# Designing a nanobody against phosphopantetheine adenylyltransferase

The target is phosphopantetheine adenylyltransferase from Mollicutes.

Target sequence: MKTAIYPGSFNPFHNGHLNILKKAILLFDKVYVVVSKNINKSLDPDLQSRVKNIKNLIRDFNNVEIIINENKLTTTIAKELNASFIIRGLRSQTDFEYEIKYYDGFKSLYPNIEVIYFISDYDKRSLSSTILREIEFYKK

Starting nanobody, numbered sequentially rather than by an antibody scheme: QVQLQESGGGLVQPGGSLRLSCAASGDISNYDALGWYRQSPGKQRELVATILRGVGPDHVYSVKGRFTISRENAKNAWYLQMNSLKPEDTGVYYCHALSEDGGQSWGQGTQVTVSS

Computed backbone of the complex, before any changes:
């Protein structure tokens, strides 16, 4: 059984993330969307709205589940879920040296882990959670 | 894109210590990486230490045991404690942040000079 995790803050989860998730669910028997709590706050008031948004977008997928990560390492979550794969999306400016460091770090903590990279479709590639939050901030 | 500002550089004797600070203008809590790079005269900029989200600290071999990266979440800041400094540690030190969306932010740099 092939199980993967897709970790991120997802603030907000947008169609770029959904595009990657749709590709991942074709390859894996189970995908856990791991939503990270904001580590700078003891409370994260946006967490429930982020989780609700993701639930709405994935409700028709029968092999996707949401997990909240409050403060655990990514590999600890993967071990607890018996997941051997971490899903990452590639950006046009992906720093290959950083990706090697991520892989080495994950592997040193969980030797059976692998990292699977997906390239988002062209029309989804410019989406950004930071930009979406800025647009929402400046609305009337 | 957050704005980054380094502080704590200066002139120090071999064997001495410095603590570099990086202050971010906004929330960096879920950034993929927070790091320190350095550029020595005539050399390429190199990564010195980083905190990788979901993994933890990582230091290049030449500074292991001497330098320690840490973060202070409440202040949107991270630090490089540099001990047992050597002349080869001389250079401009830059803080760097990698957002979850792939955006990169750089500080303006702070000079570290290790000289007798």
């Amino acid at each position: 059984m092939k199980t993967a995790i897709y970790p991120g803050s997802f603030n907000p989860f947008h169609n770029g993330h959904l595009n990657i998730l749709k590709k991942a669910i074709l390859l894996f028997d189970k995908v856990y969307v791991v939503v990270s709590k904001n580590i700078n706050k003891s409370l994260d008031p946006d967490l429930q709205s982020r989780v609700k948004n993701i639930k709405n977008l994935i409700r028709d997928f029968n092999n996707v589940e949401i997990i909240i990560n409050e403060n655990k390492l990514t590999t600890t979550i993967a071990k607890e879920l018996n997941a051997s794969f971490i899903i990452r999306g590639l950006r046009s400016q992906t720093d290959f040296e950083y990706e090697i460091k991520y892989y080495d770090g994950f592997k040193s903590l969980y030797p059976n882990i692998e990292v699977i990279y997906f390239i988002s479709d062209y029309d989804k590639r410019s989406l950004s959670s930071t930009i979406l939050r800025e647009i929402e901030f400046y609305k009337k | 894109q957050v704005q980054l500002q380094e502080s704590g550089g200066g002139l120090v004797q071999p064997g001495g210590s410095l603590r570099l600070s990086c202050a971010a203008s906004g929330d960096i809590s879920n950034y993929d990486a927070l790091g320190w790079y350095r550029q020595s005269p005539g050399k390429q900029r190199e990564l010195v230490a980083t905190i990788l989200r979901g993994v933890g600290p990582d230091h290049v071999y030449s500074v292991k045991g001497r330098f320690t990266i840490s973060r202070e979440n409440a202040k949107n800041a991270w630090y490089l404690q540099m001990n047992s400094l050597k002349p080869e540690d001389t250079g401009v030190y830059y803080c760097h942040a990698l957002s979850e969306d792939g955006g990169q932010s750089w500080g303006q740099g702070t000079q570290v000079t290790v000289s007798s």

All structures here are computed, as is every verdict on whether a change helps, hurts or spares binding; nothing is measured.

## Step 1: S29G

The binder's S29, in CDR1, hydrogen-bonds to the target's N38 and rests against I39 and N40. With glycine in its place, predicted binding is stronger, and this design becomes the running best.

G29 only grazes N38 and I39, so new contacts do not explain the gain. Glycine may let the binder's backbone settle more comfortably beside this target loop.

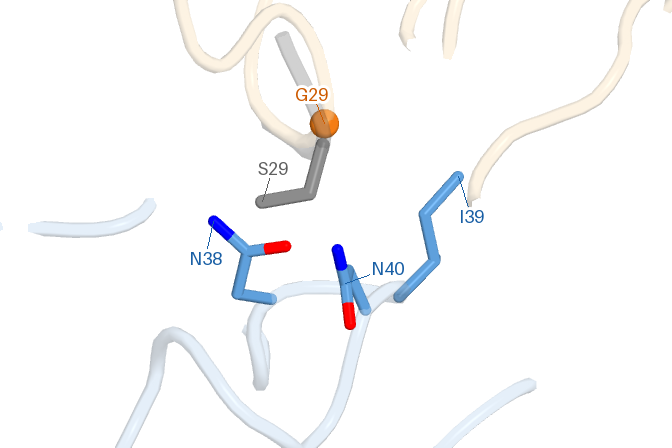
S29G beside target N38, I39 and N40, with the old side chain in gray, the new one in orange and target residues in blue. The close-ups each come from a single predicted structure, whose polar contacts are dashed; the description keeps to bonds found in a majority of the models.

## Step 2: L52I

In CDR2, the binder's L52 nestles against target Y98, K101 and Y102, all on one helix. Swapping it for isoleucine has a large negative predicted effect, so leucine stays.

I52 still meets K101 and Y102 but misses Y98, and the binder's V55 loses touch with Y102. Isoleucine branches closer to the backbone, which suggests that this spot needs leucine's shape as well as its hydrophobicity.

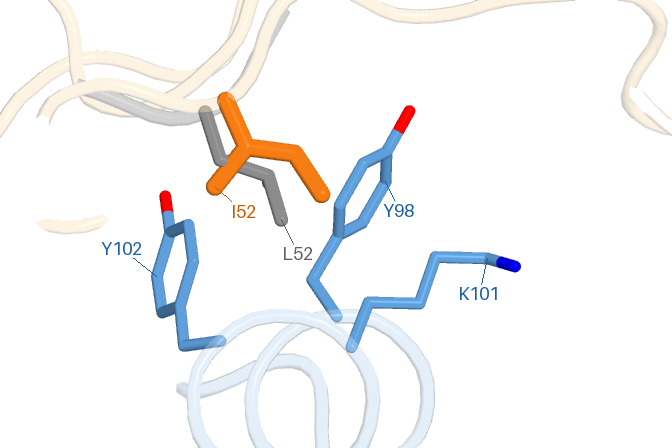
L52I with target Y98, K101 and Y102.

## Step 3: A33Y

The binder's A33, in CDR1, lies against target Y98. Predicted binding is much weaker with tyrosine here, and the replacement is dropped.

Y33 touches target Y98 and Y102 and hydrogen-bonds to E99. Around it, though, contacts shift: binder D32 loses its salt bridge to target R88, and binder Y37 trades its hydrogen bond to target Y98 for one to E97. The ring probably takes up too much room.

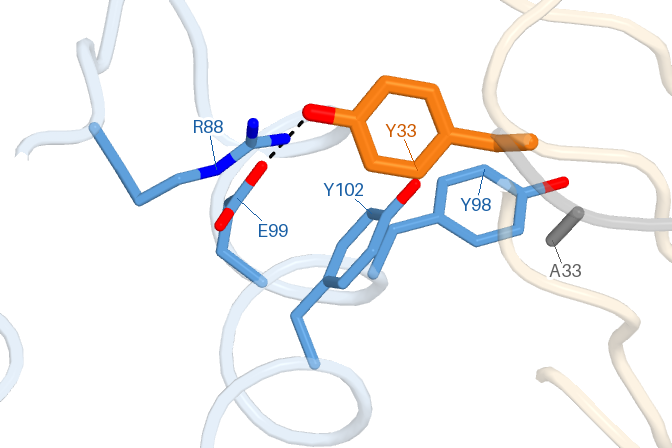
A33Y among target R88, Y98, E99 and Y102.

## Step 4: G29S/G54D

The binder's G29 brushes target N38 and I39, while G54, in CDR2, makes a backbone-to-backbone hydrogen bond with target T74. Restoring serine at the first and putting aspartate at the second leaves predicted binding far weaker. Neither is kept.

S29 regains its bond to N38, and D54 holds on to T74 while adding a bond to target S36. Step 1 already counts against serine. Aspartate may add the cost of confining a charge, but its share is not isolated.

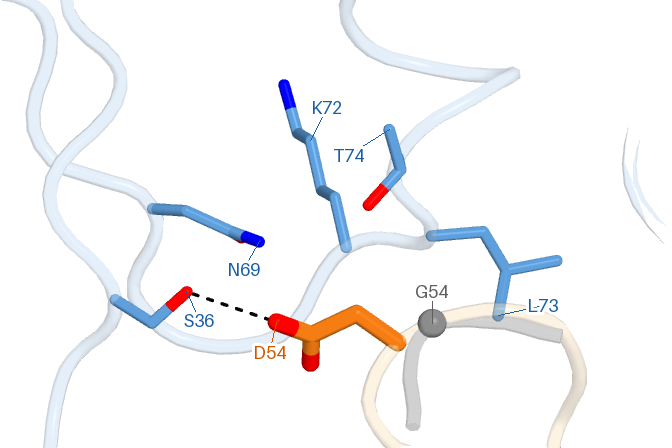
G54D near target S36, N69, K72, L73 and T74.

## Step 5: V55T

The binder's V55, also in CDR2, sits against target Y102, G105 and F106. The predicted effect of threonine is strongly negative, and the running best keeps valine.

The variant cannot be placed reliably on the target, so its contacts are unknown. Threonine has nearly valine's shape but swaps a methyl for a hydroxyl, which likely suits this nonpolar patch poorly.

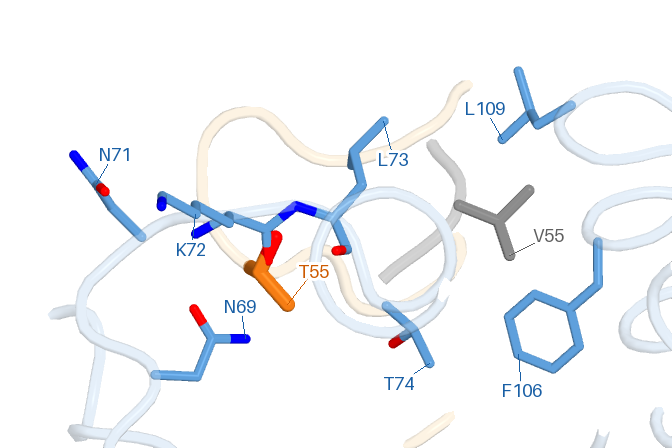
V55T, laid onto the earlier design's pose, with target N69, N71, K72, L73, T74, F106 and L109.

## Step 6: L98Y/E100R

Both replacements are in CDR3. The binder's L98 leans on the target's Y98, and its E100 lies along target G8 and S9, hydrogen-bonding to S9. Together, tyrosine and arginine make predicted binding stronger, and both join the running best.

The binder's new Y98 touches target T94 and Y98 and hydrogen-bonds to D95. R100 forms a salt bridge with target E99 and hydrogen bonds with G89 and R91, though it sits near the like charge of R88, which loses its salt bridge to binder D32. Binder D101 also gains bonds to target H14 and S129. Better-anchored CDR3 contacts plausibly outweigh the losses, but neither replacement can be credited alone.

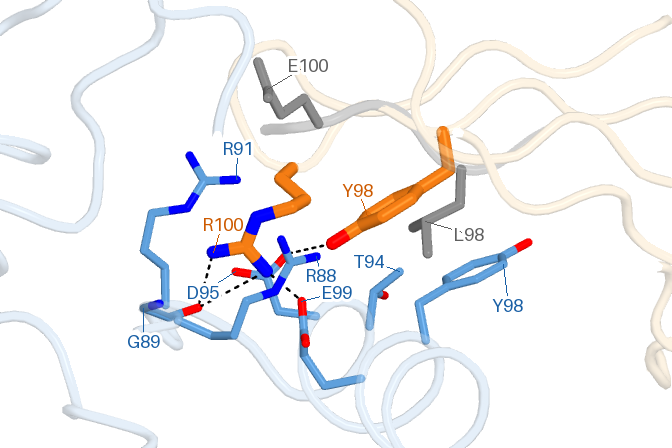
L98Y and E100R with target R88, G89, R91, T94, D95, Y98 and E99.

## Step 7: D101Y

The binder's D101, in CDR3, hydrogen-bonds to target H14, H17 and S129, while its backbone bonds to S128 and S129. Tyrosine here gives weaker predicted binding and is not carried forward.

Y101 preserves the backbone bonds and lies against H14, H17 and R91, but the side-chain hydrogen bonds vanish. A compact carboxylate seems a better match for this polar site than a ring.

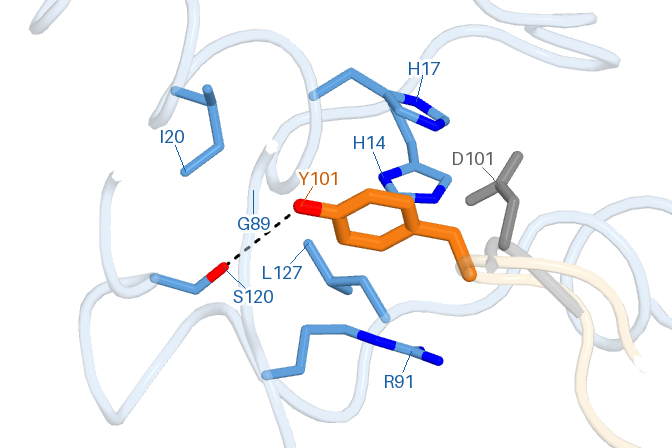
D101Y among target H14, H17, I20, G89, R91, S120 and L127.

## Step 8: L52I/D101S

This step changes the binder's L52, which touches target Y98, K101 and Y102, along with D101, which bonds to H14, H17, S128 and S129. The pair has a large negative predicted effect and is set aside.

No dependable bound structure emerges. L52I was very costly by itself in step 2, so this says little about serine at 101.

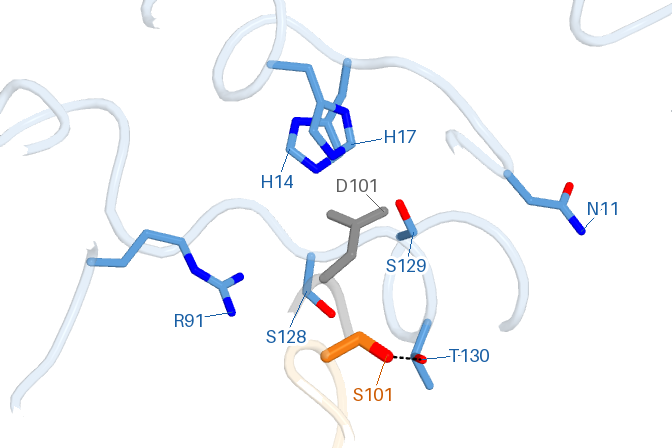
D101S with target N11, H14, H17, R91, S128, S129 and T130.

## Step 9: D27W/L52V

In CDR1, the binder's D27 hydrogen-bonds to target N38 and touches L43; L52 still rests on Y98, K101 and Y102. With tryptophan and valine in these places, predicted binding is much weaker, and the running best stands.

The binding arrangement is again uncertain. Valine branches early, as isoleucine does, and may share its poor fit, while tryptophan cannot accept a hydrogen bond as aspartate can. Either could be responsible.

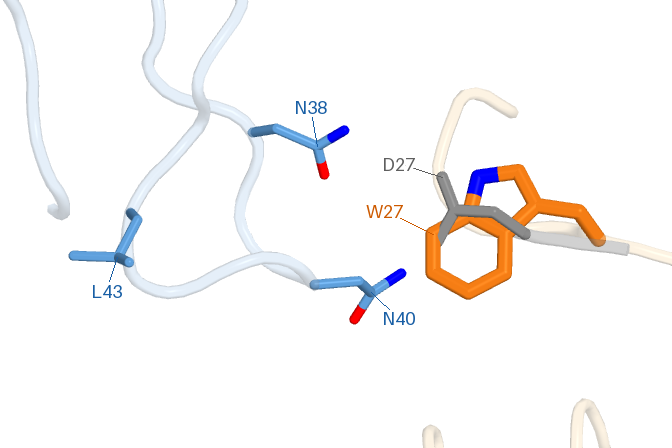
D27W beside target N38, N40 and L43.

## Step 10: D101S/G102D

The binder's D101 bonds to target H14, H17, S128 and S129, and its neighbor G102 skims S128 and T130. Putting serine at 101 and aspartate at 102 has a negative predicted effect, so both are discarded.

D102 hydrogen-bonds to target T130 and forms a salt bridge with R133, but S101 makes only faint contact. As in step 7, the bonds to the histidines disappear, and an acid one position along apparently cannot make up for them.

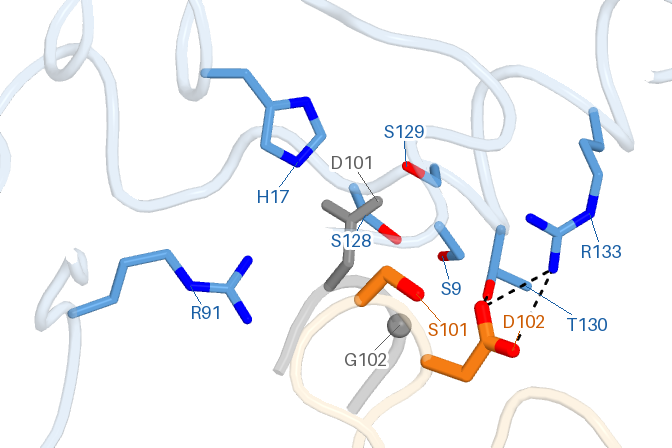
D101S and G102D with target S9, H17, R91, S128, S129, T130 and R133.

## Step 11: L52Q

Here the binder's L52, against target Y98, K101 and Y102, becomes glutamine. Predicted binding turns out far weaker, and leucine remains.

Q52 still touches K101 and Y102, but meets target Y98 through a hydrogen bond to its backbone instead of close packing. Farther away, binder D27 and N30 lose target N38, and D101 loses H14. Taken with the isoleucine result, this suggests the site needs both leucine's outline and its nonpolar surface.

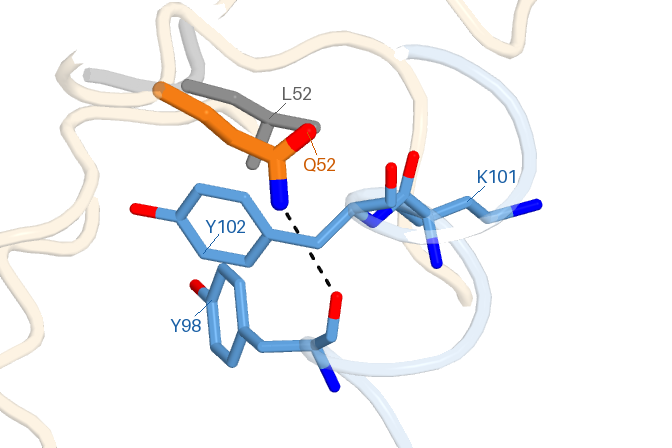
L52Q with target Y98, K101 and Y102.

## Step 12: Y98M/R100Q

The binder's Y98 touches target T94 and Y98 and bonds to D95, while R100 pairs with E99 and bonds to G89 and R91. For methionine and glutamine at these positions, the predicted effect is strongly negative. Neither is adopted.

M98 touches target D95 and Y98 without the hydrogen bond. Q100 turns to target G8, S9 and F10, much like the original glutamate, and binder D101 loses its backbone bonds to S128 and S129. Binder D32 recovers its salt bridge to R88, but that seems poor compensation for undoing the CDR3 arrangement of step 6.

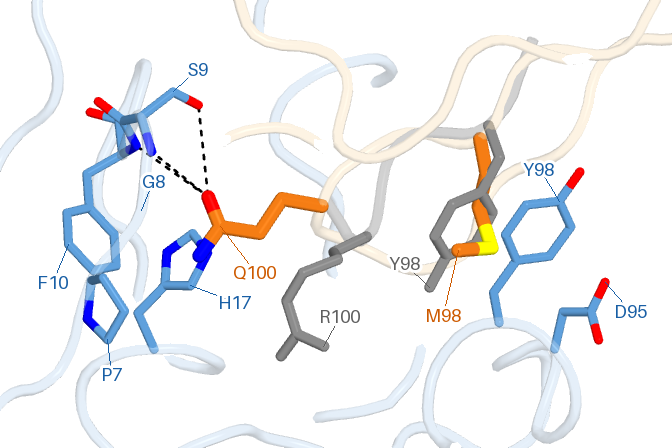
Y98M and R100Q with target P7, G8, S9, F10, H17, D95 and Y98.

## Step 13: N30W/D58Y

The binder's N30, in CDR1, touches target N38, and D58, in CDR2, has no consistent partner at this point. Replacing them with tryptophan and tyrosine has a positive predicted effect, and the running best takes both.

W30 spreads across target S9, N11, K37, N38, D44 and R50, and Y58 lies against target K101. The rings probably help by covering surface that the shorter side chains left open, though their separate contributions are unknown.

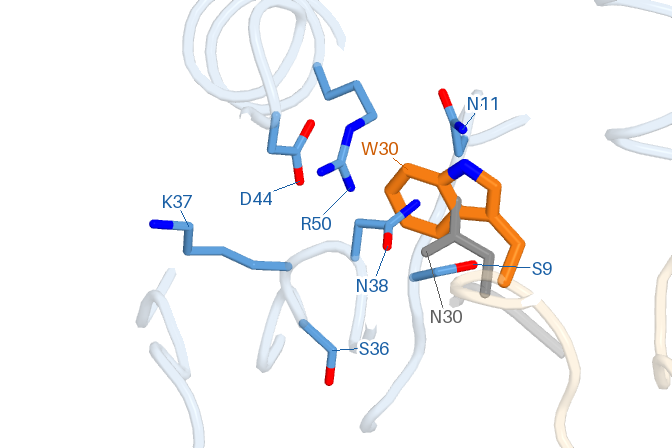
N30W among target S9, N11, S36, K37, N38, D44 and R50.

## Step 14: G29S/W30S

The binder's G29 now shares a backbone hydrogen bond with target I39, next to the broad patch covered by W30. Serine at both positions makes predicted binding weaker, so glycine and tryptophan stay.

S29 bonds to target N38, but the I39 bond is gone, binder D27 loses its own bond to N38, and S30 finds no lasting contact. This fits a useful role for tryptophan, although G29S alone could account for a decline.

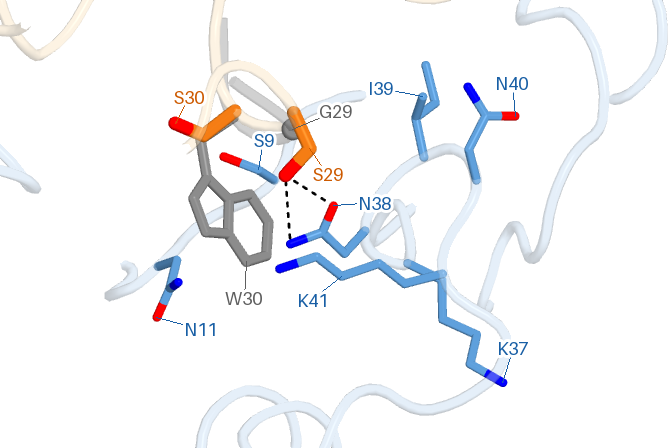
G29S and W30S with target S9, N11, K37, N38, I39, N40 and K41.

## Step 15: R53I/G54A

In CDR2, the binder's R53 and G54 use their backbones to hydrogen-bond to target Y102 and T74, respectively. With isoleucine and alanine, predicted binding is essentially unchanged, and the running best is retained.

Backbone bonds to both partners survive, which probably explains the tolerance. I53 adds a contact with target I39, while binder W30 loses K37. At least in this pairing, position 54 accepts a small side chain.

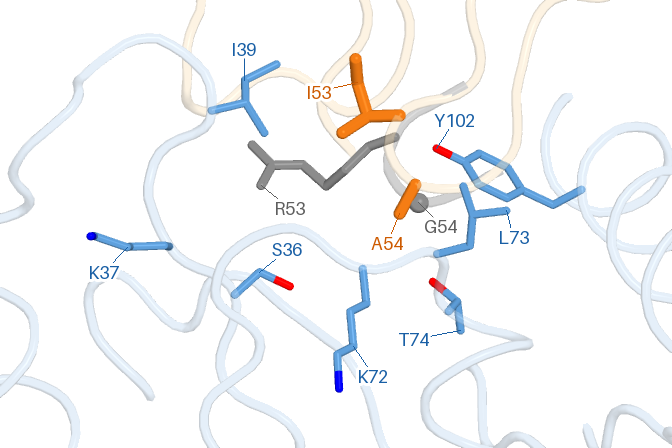
R53I and G54A with target S36, K37, I39, K72, L73, T74 and Y102.

## The best design

The overall best carries S29G/N30W/D58Y/L98Y/E100R. Its predicted binding is much stronger than the starting nanobody's, and its interface is modelled with confidence.

Final sequence: QVQLQESGGGLVQPGGSLRLSCAASGDIGWYDALGWYRQSPGKQRELVATILRGVGPYHVYSVKGRFTISRENAKNAWYLQMNSLKPEDTGVYYCHAYSRDGGQSWGQGTQVTVSS

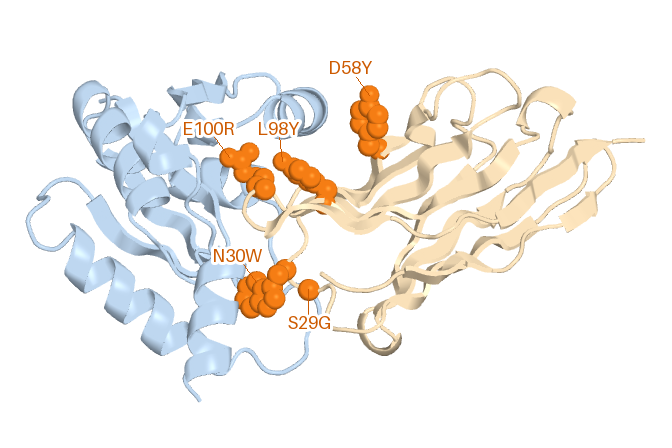
The final complex, with the target in pale blue, the binder in pale orange and side chains that differ from the start as orange spheres.

## What this target wants from a binder

Along the target helix bearing Y98, K101, Y102 and F106, the predictions favor closely fitted nonpolar side chains: alanine at binder position 33, leucine at 52 and valine at 55. Avoid a bulky ring at 33, early branching at 52, and polar replacements at 52 or 55, even ones of similar size.

In CDR3, they favor tyrosine at 98 together with arginine at 100, reaching target D95 and E99. Position 101 does best with aspartate, which bonds to target H14, H17 and S129 and pairs with R91 in the final model. Avoid trading it for tyrosine or shifting the acid to 102.

Beside the target's N38 loop, the predictions favor glycine over serine at binder position 29. They also favor tryptophan at 30, introduced jointly with a tyrosine at 58 that rests on target K101. Binder positions 53 and 54 work mainly through backbone bonds and appear more forgiving, though aspartate at 54 remains suspect. Throughout, a new hydrogen bond or salt bridge is no guarantee of stronger predicted binding when it comes at the expense of an existing fit.